# Editing a nanobody against 4-oxalocrotonate tautomerase

The target is 4-oxalocrotonate tautomerase from Oscillospiraceae.

Target sequence: MPFIDVKASCEITSEQELRLKEALGEAIARIPGKSESRLMLCFQDNMRMWYAGKDDGPTVMVHTAIYGTTTADAVEDFGQAAVGLMREVLGAKNVYLRMSQGTDWAF

Starting nanobody, numbered sequentially along the chain: EVQLVESGGGLVQAGGSLRLSCAASGSISDSLYAGWYRQAPGKQRVVVASIFGSGRTYYSNSVKGRFTISRDNAKNTVYLQMNSLKPEDTAVYYCWLLSYSGSSYWGQGTQVTVSS

Backbone model:
């Protein structure tokens, strides 16, 4: 059960959102046992964001939460794909991705 | 590194068809996303069609129903079949690929000109 939360300082147009949604659905499958069928996505755009004391973006923070744990290789594979996606689709200058792992979920 | 080379562009009358090809120097089976962008004179480069690793496709509204994207992983080639062409489809068409490593690659572009 993955959750991906994308916060962007720039606008995310409907066209960009659809491309991100499709591509993140593909990328999450690189984590063993995860698939788009249980993926929850959240997009927040036009966020007030600062990086290194500057607000000149675009800046994107991606938080991915997964049920259970996975390998470091899977985290790296997903992370590289997702970070590259934010740079290409949103033109992001600054991108962080963090993955949280654990079983502290209700559903 | 992946190099992308487009072919199949040219001059065609409105209502006609063209098929673009994009040959990749490396495997495309480990790509997250591949596709076609176009840039009309004086305009920004915009997405036309995309194909994902699963085979799922995306089309911009302006081409949906007229264009078909496909790929052949054995030949490391992505195709764009363009039917019912209109003068507004005139542009340089670029092949594009995003790898799972987060690297993006662009072709040099191929000109498509649709005369009325």
């Amino acid at each position: 059960m993955p959750f991906i939360d994308v916060k962007a300082s720039c606008e995310i147009t409907s066209e960009q959102e659809l491309r991100l949604k499709e591509a993140l659905g593909e990328a999450i499958a690189r984590i063993p046992g995860k698939s788009e069928s249980r993926l929850m996505l959240c997009f927040q755009d036009n966020m007030r964001m600062w990086y290194a004391g500057k607000d000149d973006g675009p800046t994107v923070m991606v938080h991915t939460a997964i049920y259970g744990t996975t390998t470091a290789d899977a985290v790296e594979d997903f992370g590289q794909a997702a970070v590259g996606l934010m740079r290409e689709v949103l033109g992001a200058k600054n991108v962080y991705l963090r993955m949280s792992q654990g079983t502290d979920w209700a559903f | 590194e992946v190099q992308l080379v487009e072919s199949g562009g040219g001059l065609v009358q409105a209502g006609g068809s063209l098929r673009l090809s994009c040959a990749a120097s490396g495997s495309i089976s480990d790509s997250l996303y591949a596709g076609w962008y176009r840039q009309a004179p004086g305009k920004q480069r915009v997405v036309v069609a995309s194909i994902f690793g699963s085979g799922r496709t995306y089309y911009s509204n302006s081409v949906k129903g007229r264009f078909t994207i496909s790929r052949d992983n054995a030949k490391n080639t992505v195709y764009l079949q363009m039917n019912s062409l209109k003068p507004e489809d005139t542009a340089v068409y670029y092949c594009w690929l995003l790898s799972y490593s987060g690297s993006s690659y662009w072709g040099q572009g191929t000109q498509v000109t649709v005369s009325s």

All structures and binding outcomes here are computational predictions, and none has been measured.

1. With F to R at position 52, in the binder's CDR2, the predicted complex seems more loosely bound. F52 lies against the target's E22, A23 and E26, whereas the variant cannot be placed reliably. Arginine might seem a natural partner for two glutamates, but this helical patch apparently prefers a ring against its carbon atoms. The starting sequence remains the working design.

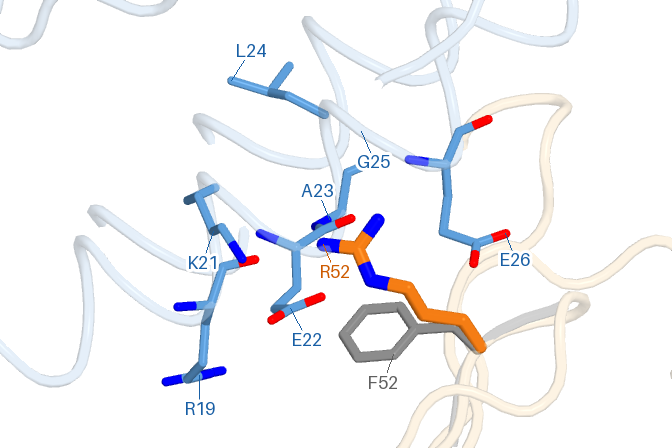
F to R at position 52, overlaid on the earlier pose near target E22, A23 and E26, with the old side chain gray, the new one orange and target residues blue. The close-ups each come from a single predicted structure, whose polar contacts are dashed; the description keeps to bonds found in a majority of the models.

2. This variant has S to T at both position 31 in CDR1 and position 99 in CDR3. Predicted verdict: a greatly improved binder. Neither serine holds a steady contact, nor does T31, and T99 only grazes target A81. Elsewhere, binder Y100 gains packing and a hydrogen bond with target E26, and binder Y58 reaches target E15, while some contacts with target R19, G84 and E88 disappear. The branched threonines may shape the loops, though neither can be credited alone. Both enter the working design.

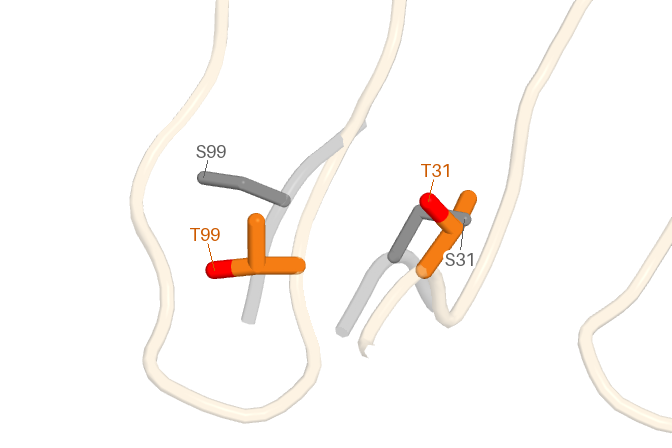
S to T at positions 31 and 99, with no target residue near enough to draw.

3. Binding after F to I at position 52 is predicted to be much weaker. Isoleucine keeps the contacts with target E22 and A23 but misses R19, and binder Y58 loses target L18. Being hydrophobic seems insufficient here, and the ring's broad face probably matters.

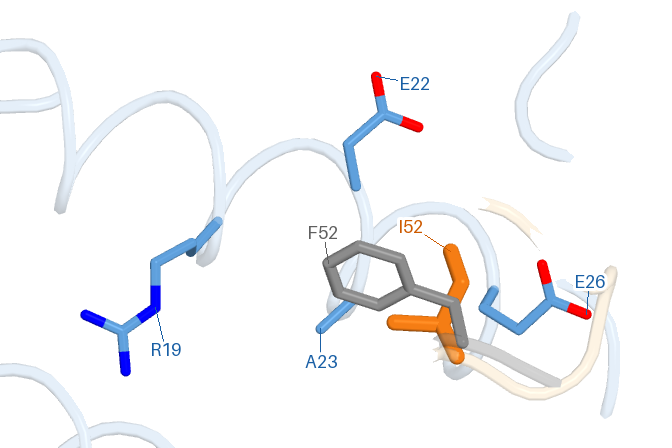
F to I at position 52, beside target R19, E22, A23 and E26.

4. With L to W at position 32, the modelled complex seems far more loosely bound. L32 fits against target A23, E26 and A27, but the variant has no dependable placement. The small alanines let leucine approach the helix closely, probably leaving too little room for tryptophan.

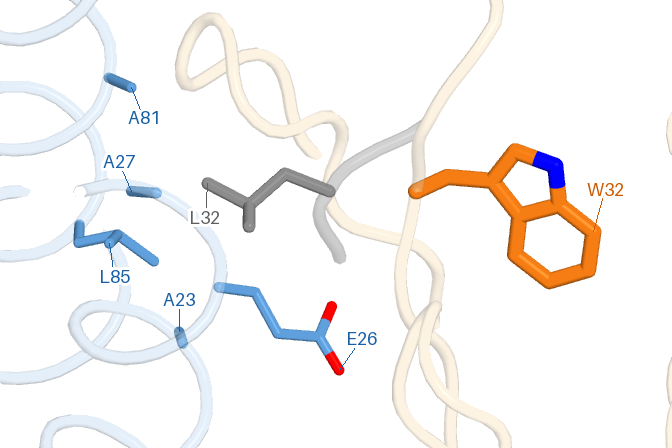
L to W at position 32, among target A23, E26, A27, A81 and L85.

5. For G to K at position 102, the predicted verdict is a severely impaired binder. G102 just brushes target D77, Q80 and A81, and with lysine the binding arrangement becomes uncertain. Despite the nearby aspartate, CDR3 may need glycine's small size or backbone freedom.

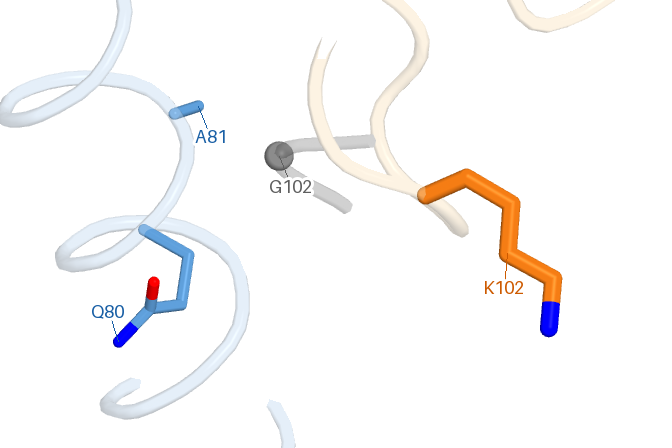
G to K at position 102, overlaid on the earlier pose near target Q80 and A81.

6. Binding after L to R at position 98 is expected to be much weaker. L98 makes a hydrophobic contact with target L85, and the variant finds no convincing fit. The likely cost is putting a charge, which prefers water, against a nonpolar surface.

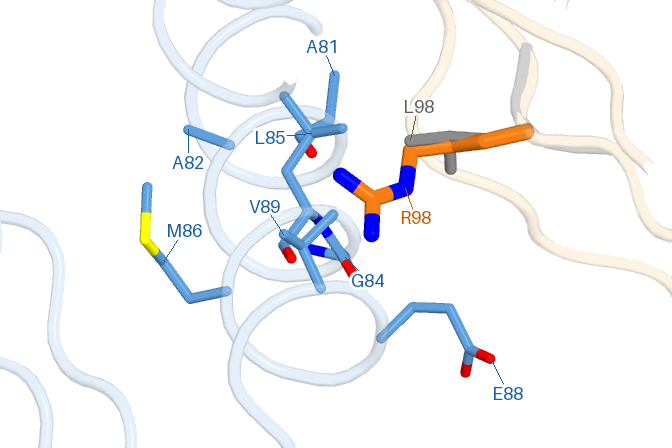
L to R at position 98, overlaid on the earlier pose near target A81, G84, L85 and E88.

7. With Y to S at position 33, the predicted complex seems far less tightly bound. Y33 spans two stretches of the target, hydrogen-bonding to R19 and resting on L85. Serine keeps a hydroxyl but is probably too short for either job, although the variant's structure is too uncertain to confirm this.

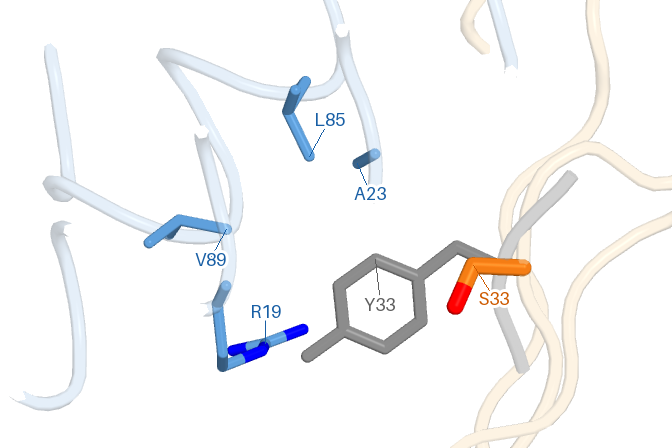
Y to S at position 33, with target R19, A23, L85 and V89.

8. This variant has G to R at position 53. Computed verdict: a much poorer binder. The backbone of G53 hydrogen-bonds to target E26, and no trustworthy arrangement emerges with arginine. A long side chain may disturb that close approach, even when its charge is complementary.

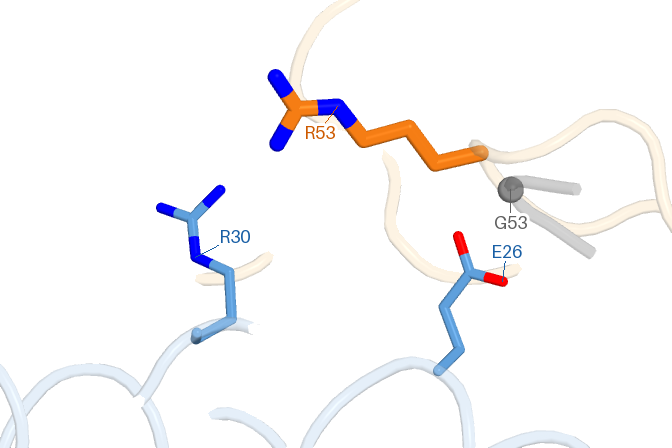
G to R at position 53, near target E26 and R30.

9. Binding after L to K at position 98 and S to T at position 101 is predicted to be far weaker. The binder sits differently: K98 forms a salt bridge with target E22 in place of leucine's contact with target L85, and T101 loses serine's contact with target D77. The edits are not separated, but a new salt bridge evidently need not compensate for a rearranged interface.

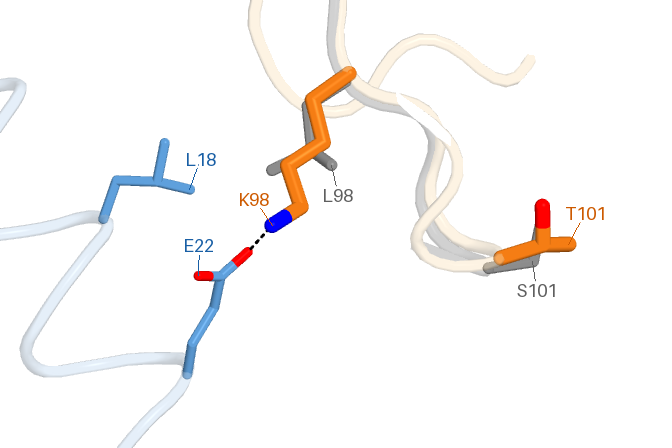
L to K at position 98 and S to T at position 101, with the old binder overlaid on the new pose near target L18 and E22.

10. With L to M at position 98, the modelled complex seems more loosely bound. Methionine keeps the contact with target L85 and adds A81 and G84, so the contacts do not explain the loss. Its more flexible chain may cost more to hold in place.

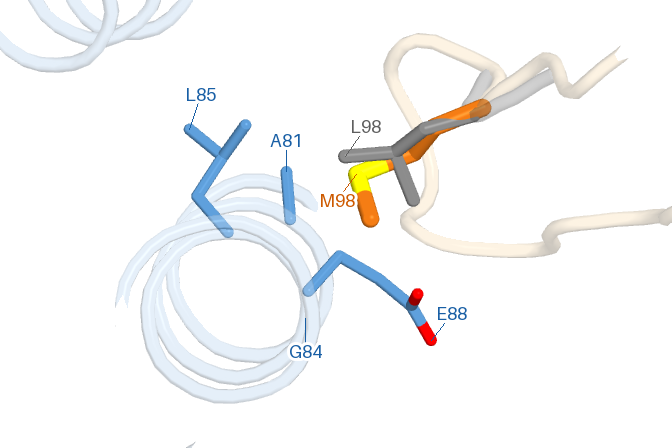
L to M at position 98, beside target A81, G84, L85 and E88.

11. For F to P at position 52 with G to D at position 53, the predicted verdict is a greatly impaired binder. The old pair covers target R19, E22 and A23 and hydrogen-bonds to E26, while the new pair's contacts cannot be established. Proline removes the aromatic ring and restricts the backbone, and aspartate brings negative charge toward glutamates. Either could be responsible.

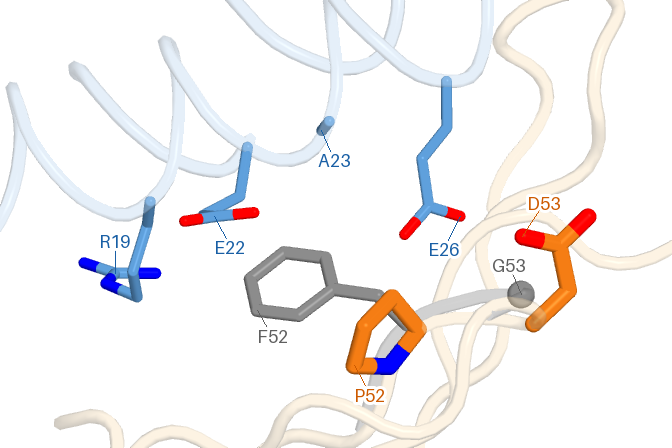
F to P at position 52 and G to D at position 53, overlaid on the earlier pose near target R19, E22, A23 and E26.

12. Binding after S to H at position 54 and W to Y at position 96 is computed to be much weaker. S54 hydrogen-bonds to target E26 through both backbone and side chain, and W96 leans on target E88. The variant's placement is unresolved. Histidine may spoil the bonding geometry, or tyrosine may offer too little surface.

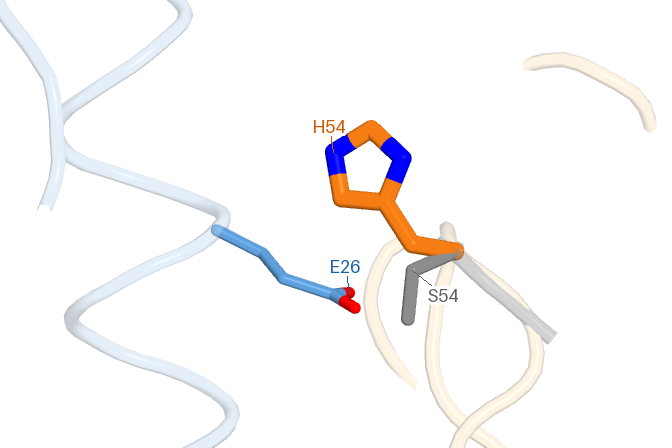
S to H at position 54, beside target E26.

13. With S to N at position 101, the predicted complex seems about as tightly bound. Both small polar side chains touch target D77, which suggests some tolerance here. The working design keeps serine.

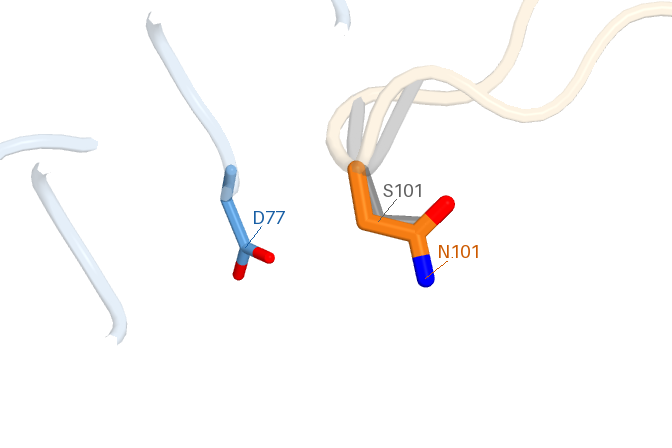
S to N at position 101, beside target D77.

14. This variant has Y to L at position 58. Predicted verdict: an improved binder. Leucine retains tyrosine's contacts with target L18 and R19 and trades E15 for E22. A compact nonpolar group may sit more snugly against L18 and the carbon stems of its charged neighbours. The edit joins the working design.

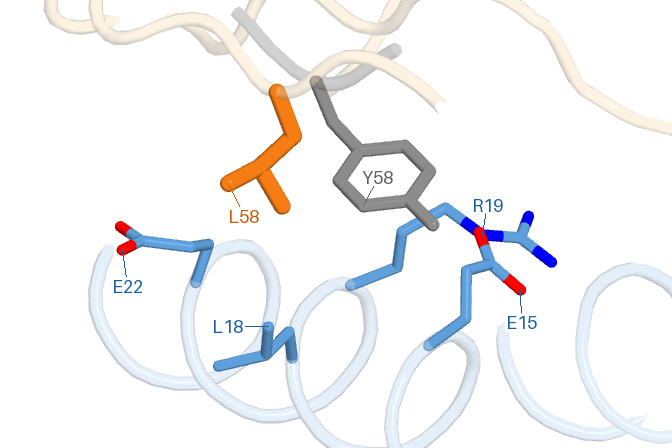
Y to L at position 58, with target E15, L18, R19 and E22.

15. Binding after L to T at position 32 and G to D at position 102 is expected to be far weaker. The variant settles into no clear orientation. Threonine may fill less of leucine's space against target A23, E26 and A27, while aspartate could repel target D77, which glycine only skims. Their shares of the loss are unknown.

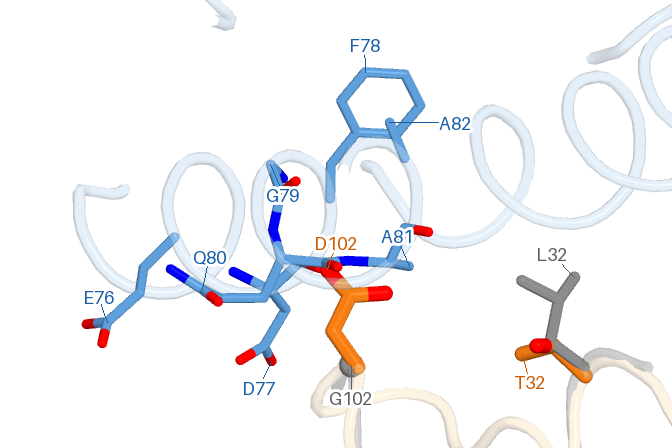
L to T at position 32 and G to D at position 102, overlaid on the earlier pose with target residues including D77, Q80 and A81.

16. With L to Q at position 58, the modelled complex seems less tightly bound. Glutamine still touches target L18 and R19 and adds a hydrogen bond to the backbone of L18, but loses E22. Binder Y33 and G53 also gain contacts. These additions may not repay the cost of taking a polar amide out of water, and leucine stays.

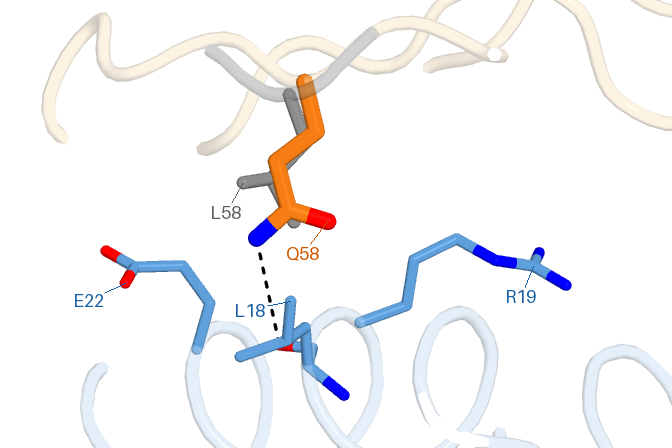
L to Q at position 58, beside target L18, R19 and E22.

17. For R to I at position 56, the computed verdict is an improved binder. R56 forms salt bridges with target E22 and E36 but lies near the target's positive K21, whereas isoleucine simply rests against E22. Binder S50 and F52 gain contacts with target R19 as binder Y33 loses its hydrogen bond there. At target E26, binder G53 gains a backbone hydrogen bond, while F52 loses its packing and Y100 its hydrogen bond. Relief of repulsion may outweigh the lost salt bridges, though so many shifts obscure the cause. The working design takes this edit.

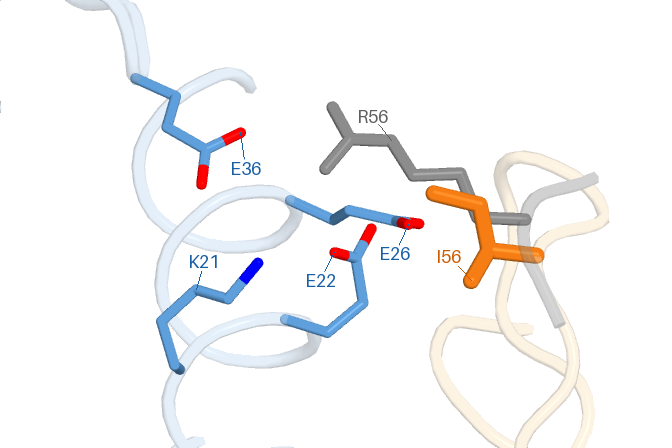
R to I at position 56, among target K21, E22, E26 and E36.

18. Binding after Y to D at position 100 is predicted to be much weaker. Y100 lies across target E26, A27 and R30, and the variant cannot be positioned with confidence. Aspartate could in principle pair with R30, but it gives up the ring's surface and probably repels E26.

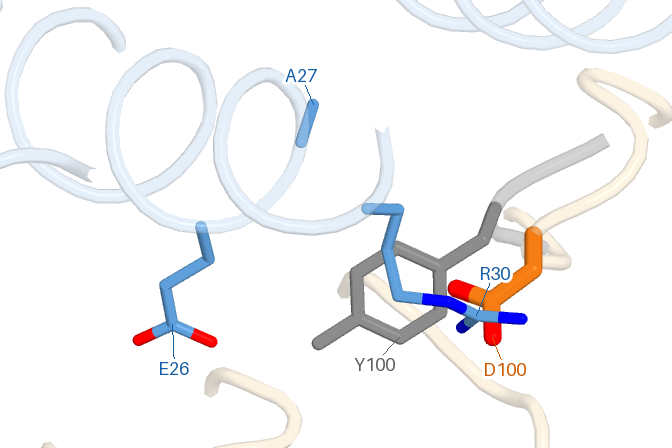
Y to D at position 100, overlaid on the earlier pose near target E26, A27 and R30.

The best design overall carries S to T at positions 31 and 99, R to I at position 56 and Y to L at position 58. Its interface is modelled with confidence, and it is predicted to bind far more strongly than the starting nanobody.

Final sequence: EVQLVESGGGLVQAGGSLRLSCAASGSISDTLYAGWYRQAPGKQRVVVASIFGSGITLYSNSVKGRFTISRDNAKNTVYLQMNSLKPEDTAVYYCWLLTYSGSSYWGQGTQVTVSS

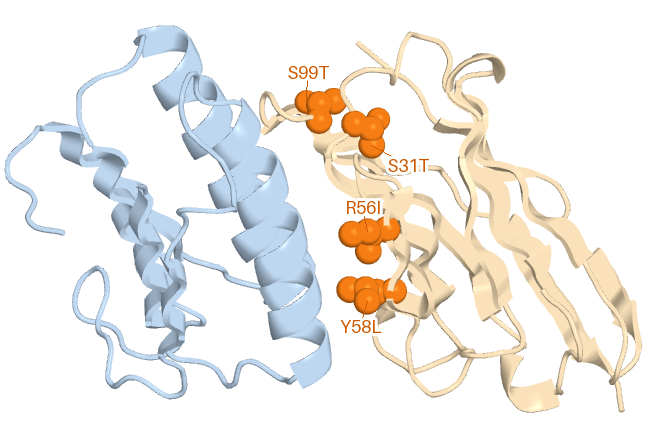
The whole final complex, with the target pale blue, the binder pale orange and side chains that differ from the start as orange spheres.

The predictions favor close packing against this target's helices, despite their many charges. Along the target stretch from L18 to R30, they favor a binder with aromatic rings at Y33, F52 and Y100 and medium-sized nonpolar side chains at L32, I56 and L58. Small binder residues supply hydrogen bonds, G53 and S54 to target E26 and S50 to target R19, while binder D30 pairs with target R30. S50 and D30 are untested by edits.

Along the target stretch from D77 to E88, the predictions favor keeping the binder's leucine at 98 and glycine at 102, with W96 against target E88 and either serine or asparagine at 101. They also favor the pair of threonines at 31 and 99, which hardly meet the target. They argue against shrinking the rings at 33, 52 and 100, enlarging L32, making position 58 polar, or introducing charge at 52, 53, 98, 100 or 102, even when an opposite charge lies nearby.